User: The target is a stress-inducible protein from Pentapetalae.

Target: MADEAKAKGNASFTAGNYTDTIHHFTEKISLAPDDHVLYSNRSAAQASVRKFAEAFSDAEKAVELKPDWPKGYYRVGTAHMWLRRYDDAVSACKNGLEIVPNNEALKSGLFCLSGLVMMPLKV

Starting binder: SLNLFGLELSEDAEELFFELVRVFYRKYREAVEEARRQGEGEEEVRRLLRELIQRVILFYKFMAQSQQ

Predicted structure:
Amino acid sequence: MADEAKAKGNASFTAGNYTDTIHHFTEKISLAPDDHVLYSNRSAAQASVRKFAEAFSDAEKAVELKPDWPKGYYRVGTAHMWLRRYDDAVSACKNGLEIVPNNEALKSGLFCLSGLVMMPLKV
Amino acid sequence: SLNLFGLELSEDAEELFFELVRVFYRKYREAVEEARRQGEGEEEVRRLLRELIQRVILFYKFMAQSQQ
């Protein structure tokens, strides 16, 4: 049940049908409410239709459910970026790198997002 | 829809990407103006351009992966 709903959500997301994607992941979450991956995927779909506050809430839930999962911090960072909270986006990337220091997505996010704030990283 | 490096952006993500690229470009222009006020030569200006291009590329990848 949850695996079938997850597969449908992924297919809709790939096809660019984000409204259906959000509905499918919401259905999956009702079946598996502690699966951090589902909240992360719904967050991405919500951001793609400019539901940035909702994307942020789901990203935070993913981190709450799995605090050692770097993609959760990536989702929090991107949600902050969409909300134009660039300092907070940088902090989210740094928090994820404290857990997985060599994560390339978080390192790239830290580098590119630090260019939007006044205080670049010091060596 | 924009598709670079095998990474596709949704139409809404592409729109926001270009909005933020304009912010990066404005900061680049400000940095070039400051460098020239301090008497820096063309080598520093080229360094700033390389940095801009690198940030834009990494930003594109960062946004595209946020949709996965």

All structures and binding outcomes here are computer predictions, not measurements.

Do V23I and F62W in the binder improve predicted recognition of the target?

Expert: Yes, predicted recognition improves, making this the baseline. I23 touches target L116 as valine did. W62 keeps most of phenylalanine's contacts and adds a hydrogen bond to target A105's backbone. Its larger ring and NH donor may help, though the changes come together.

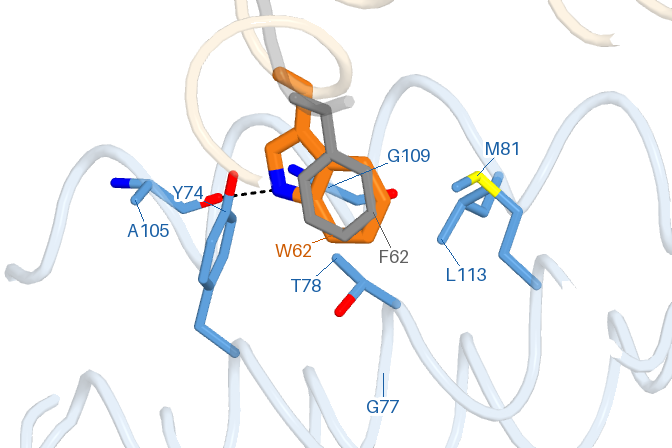
F62W near target Y74, M81 and A105, with the old side chain gray, the new orange and target residues blue. Only one of the repeated predictions is pictured each time, with dashes for its possible hydrogen bonds; the text counts only contacts that most of the models share.

User: What happens to predicted affinity with Q65R and S66P?

Expert: It falls, so the baseline stays. R65 only grazes target Y74, while P66 loses serine's backbone hydrogen bonds to target Y74 and R75. Proline may distort the helix end.

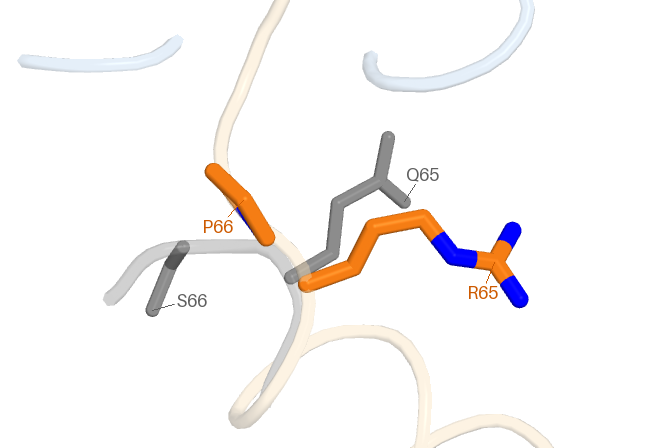
S66P and Q65R, with the old binder overlaid on the new pose and no target residue close enough to draw.

User: Do L58A and M63I enhance modelled binding?

Expert: No, it is about the same, and neither is kept. A58 still touches target F111, and I63 retains target M81 while adding W82. Both positions seem to tolerate another nonpolar residue.

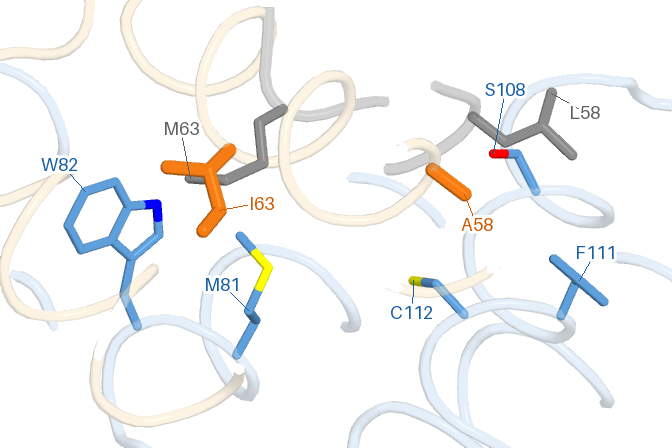
L58A and M63I near target M81, W82 and F111.

User: Does E51I improve predicted recognition?

Expert: Yes, it improves, and E51I joins the baseline. Glutamate had no lasting target contact, and isoleucine only brushes target F111. Removing a charge near a nonpolar surface may help, but the contacts explain little.

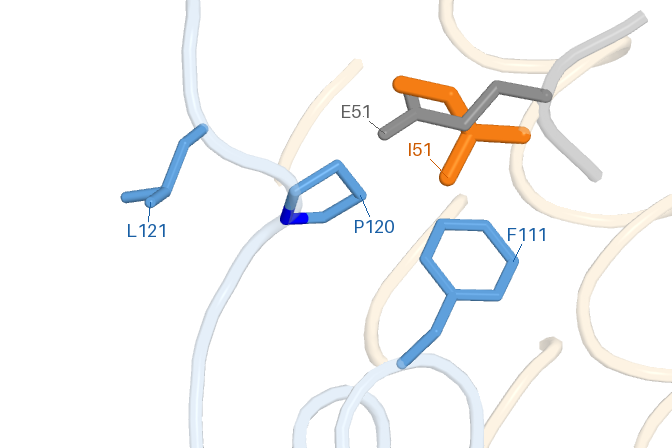
E51I near target F111, P120 and L121.

User: How does computed affinity respond to L20M and F24Y?

Expert: It falls, so both are dropped. M20 loses target M81, and Y24 trades packing against target C112 for a hydrogen bond to its backbone. This greasy patch may suit a hydroxyl poorly, though either change could be responsible.

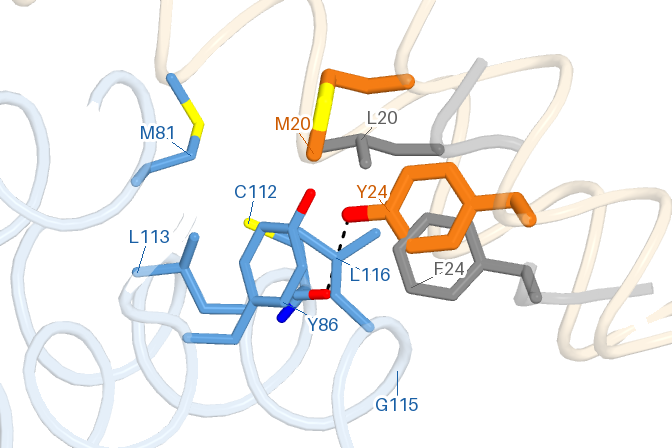
F24Y and L20M near target M81, C112 and L116.

User: Is the design with D12Y and E30L expected to bind better?

Expert: No, predicted binding weakens, and the baseline stands. Y12 gains contacts with target F52 and R84 but gives up the salt bridge to R50, possibly a poor trade. L30 loses a faint contact with target M119.

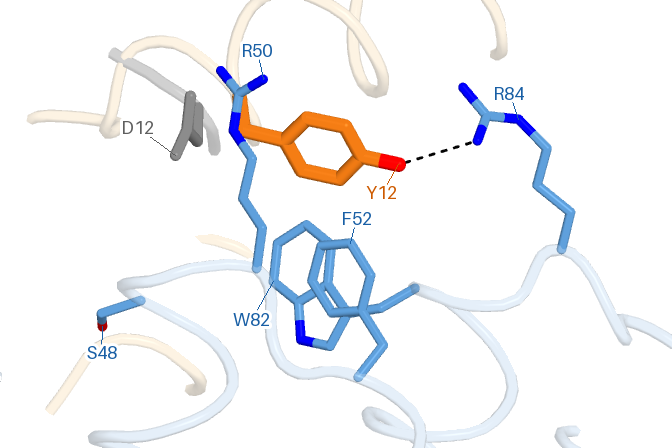
D12Y near target R50, F52, W82 and R84.

User: Do L58M and W62L improve modelled recognition?

Expert: No, it worsens greatly, and neither is kept. M58 adds target S108, but L62 loses target T78, G109 and the hydrogen bonds to Y74 and A105. Leucine probably underfills the space tryptophan occupied.

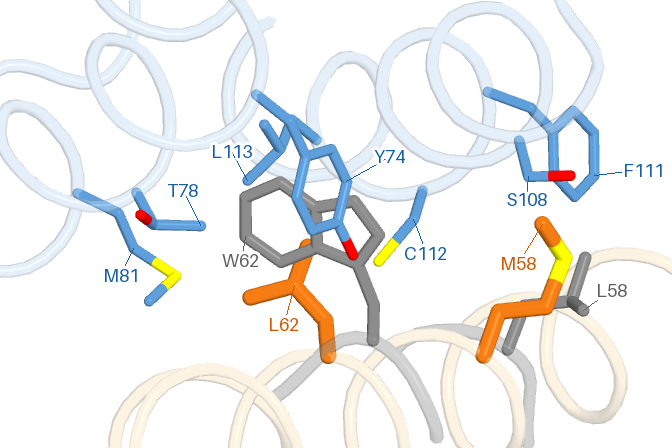
W62L and L58M near target Y74, T78, S108 and F111.

User: What happens to predicted affinity with K27R and F59L?

Expert: It rises, and both enter the baseline. Position 27 shifts from target L116 and V117 to M118, while L59 keeps target C112 and releases M81. Arginine's reach or leucine's smaller bulk may fit better, but their effects cannot be separated.

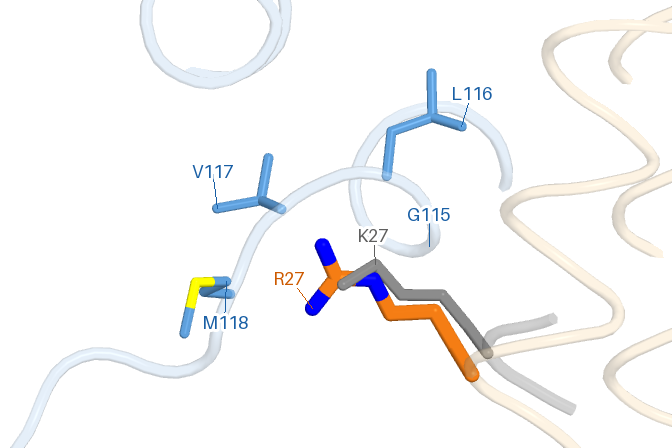
K27R near target L116, V117 and M118.

User: Do D12Y and L58W enhance computed binding?

Expert: No, they reduce it, leaving the baseline unchanged. Y12 again forfeits the salt bridge to target R50, and W58 loses target C112. The repeated decline suggests that the charge pair matters, though D12Y is not isolated.

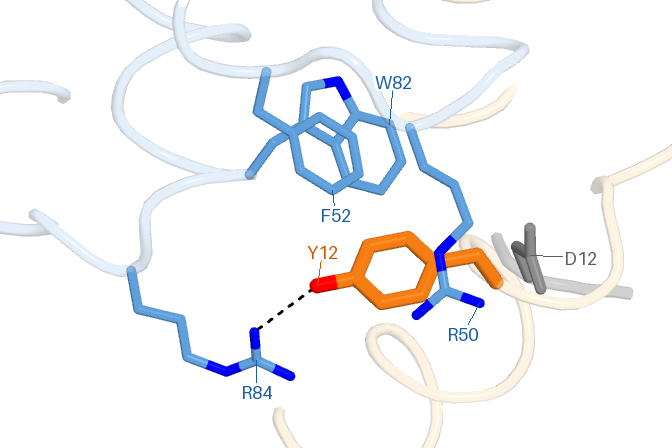
D12Y beside target R50, F52 and W82.

User: Do R27M and I51W improve predicted recognition?

Expert: No, it worsens sharply, so both are dropped. M27 spreads across target G115, L116, M118 and M119, and W51 reaches target G115 and P120. Binder F24 loses target C112, but the contacts do not explain so large a decline.

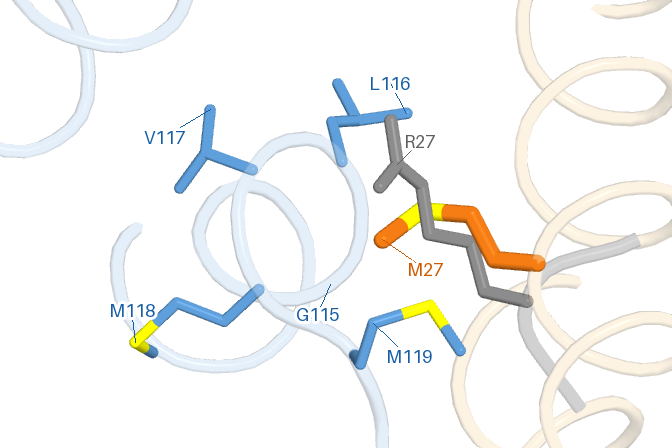
R27M near target G115, L116, M118 and M119.

User: What do Q54I and W62R do to modelled affinity?

Expert: It falls steeply, and the baseline stays. The binder adopts a different pose, with I54 leaving target F111 and R62 merely grazing target S108. Tryptophan's largely nonpolar pocket probably cannot accommodate a charge.

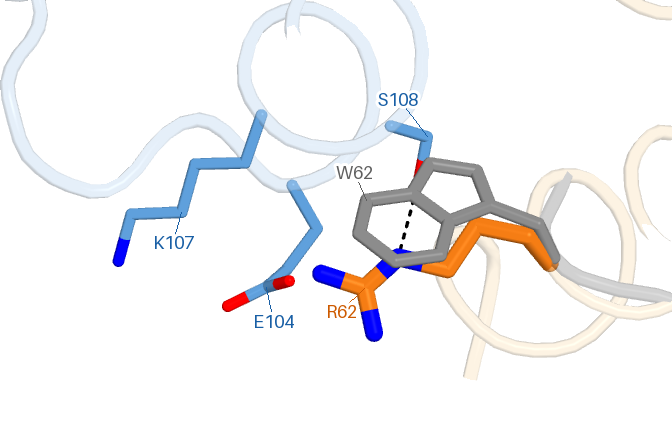
W62R near target E104, K107 and S108, with the old binder overlaid on the new pose.

User: Does the design with L58W and L59A enhance predicted binding?

Expert: No, it greatly reduces it and is set aside. W58 moves from target F111 toward G109 and L113, while A59 loses target C112. Added bulk beside a new gap may upset the packing.

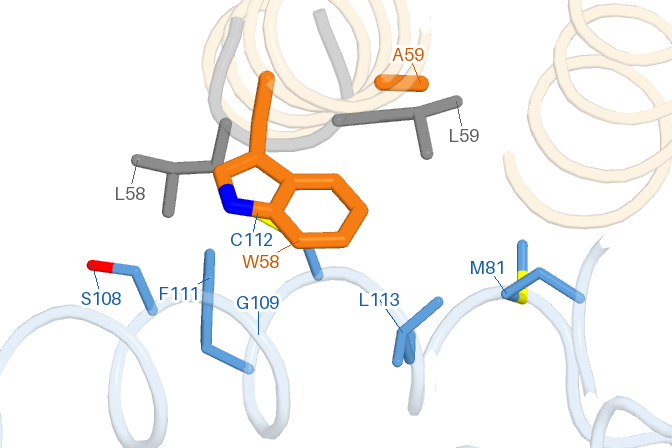
L58W and L59A near target G109, F111, C112 and L113.

User: Is computed recognition better with E19D and R27V?

Expert: No, it is far worse, and neither is kept. D19 retains the salt bridge to target R84, while V27 only skims target G115 and M118. Valine may be too short for that loop, and the shorter acid may also constrain the fit.

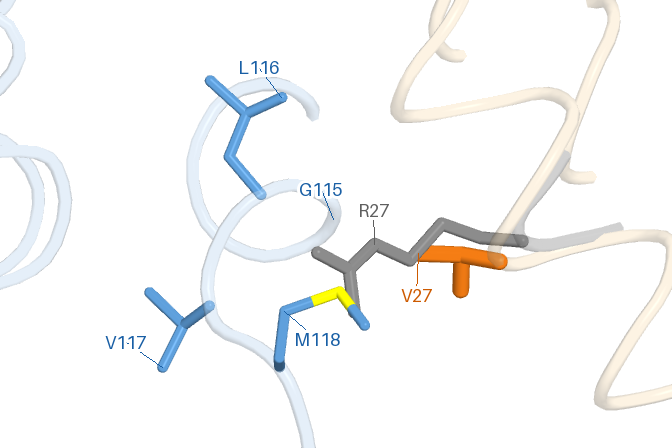
R27V near target G115 and M118.

User: What happens to expected affinity with R27L and R55I?

Expert: It drops sharply, so the baseline holds. L27 touches target M119 instead of M118, and I55 loses target G115 and the hydrogen bond to F111's backbone. Losing either arginine's reach could contribute.

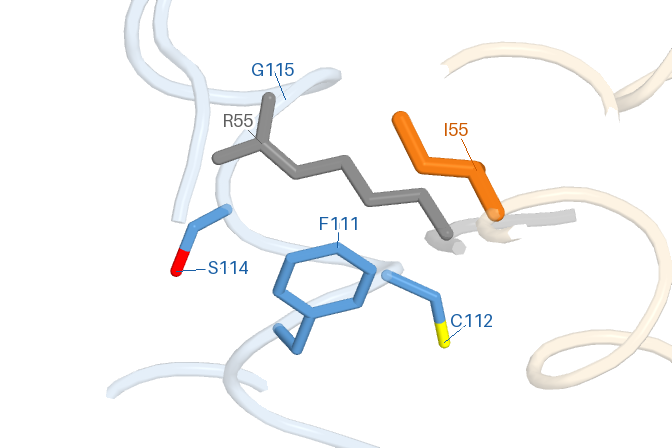
R55I near target F111, C112 and G115.

User: Does R55E enhance modelled binding?

Expert: No, it is essentially unaltered, and the baseline keeps R55. Glutamate still touches target F111 but loses the hydrogen bond and target C112 and G115. Those interactions appear dispensable, which casts suspicion on R27L in the previous design.

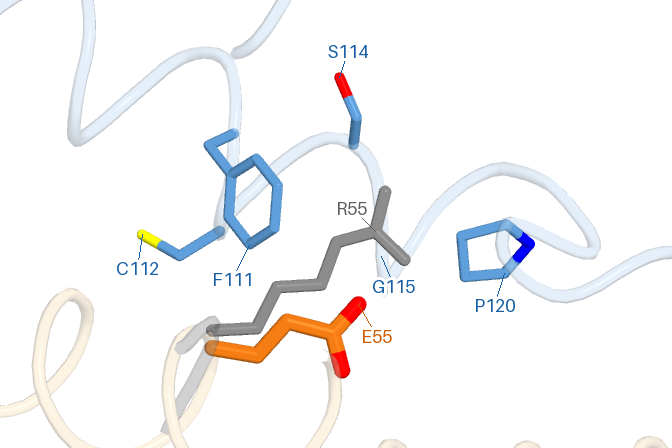
R55E near target F111, C112 and G115.

User: Do E19D and R55Y improve predicted recognition?

Expert: No, it worsens greatly, and both are dropped. D19 still pairs with target R84. Y55 keeps arginine's packing without its hydrogen bond, and binder R27 loses target M118. R55E tolerates those same losses, so aspartate's shortness or tyrosine's bulk is a likelier cause.

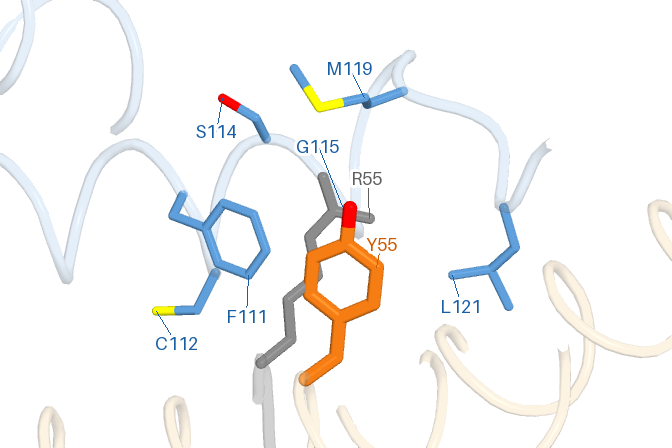
R55Y near target F111, C112 and G115.

User: What happens to computed affinity with I23V?

Expert: It holds about steady, and I23 stays. Valine keeps target L116 and loses Y86. The extra methyl seems to matter little, suggesting that F62W supplies most of the first design's gain.

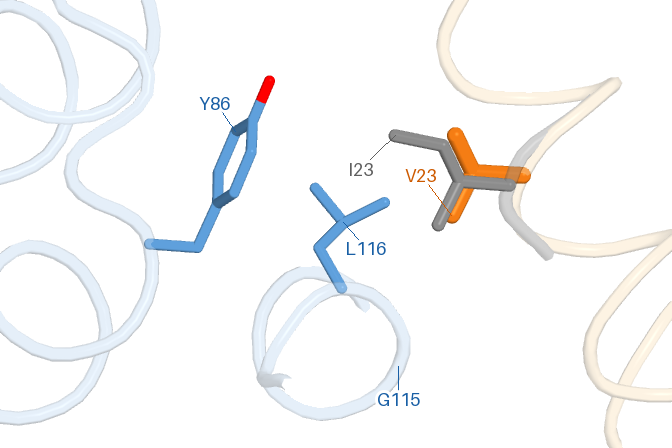
I23V near target Y86 and L116.

User: Which design ranks best overall?

Expert: The baseline carrying V23I, K27R, E51I, F59L and F62W, which is predicted to bind far better than the start, with a confidently modelled interface.

Its sequence: SLNLFGLELSEDAEELFFELVRIFYRRYREAVEEARRQGEGEEEVRRLLRILIQRVILLYKWMAQSQQ

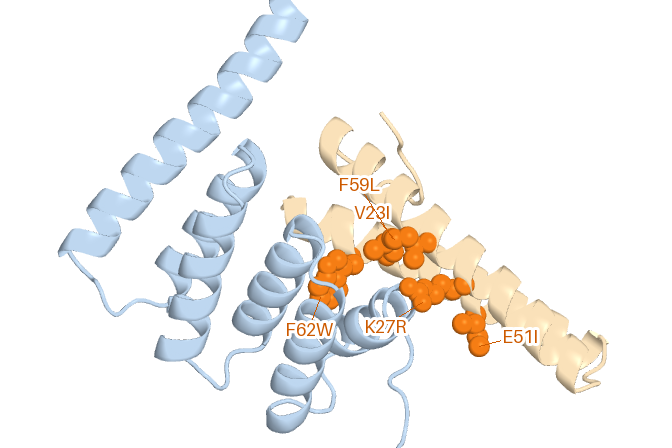
The whole final complex, with the target pale blue, the binder pale orange and side chains that differ from the start as orange spheres.

User: What does this target want from a binder?

Expert: The predictions favor a nonpolar core with charged edges. Binder W62 appears central, lying against target Y74, M81, G109 and L113 and hydrogen bonding to T78. Around it, binder L16, L20, F24, L58, L59 and M63 cover target M81, W82, F111, C112 and L116. At the edges, binder D12 and E19 pair with target R50 and R84, binder R27 reaches target M118, and binder S66 makes backbone hydrogen bonds to target Y74 and R75.

In the binder, isoleucine is favored over glutamate at 51, while 23 accepts valine or isoleucine and 55 accepts arginine or glutamate. The predictions disfavor designs with leucine or arginine at 62, nonpolar replacements at 27, tyrosine at 12, aspartate at 19, tryptophan at 58 or proline at 66, although each of these comes paired with another change.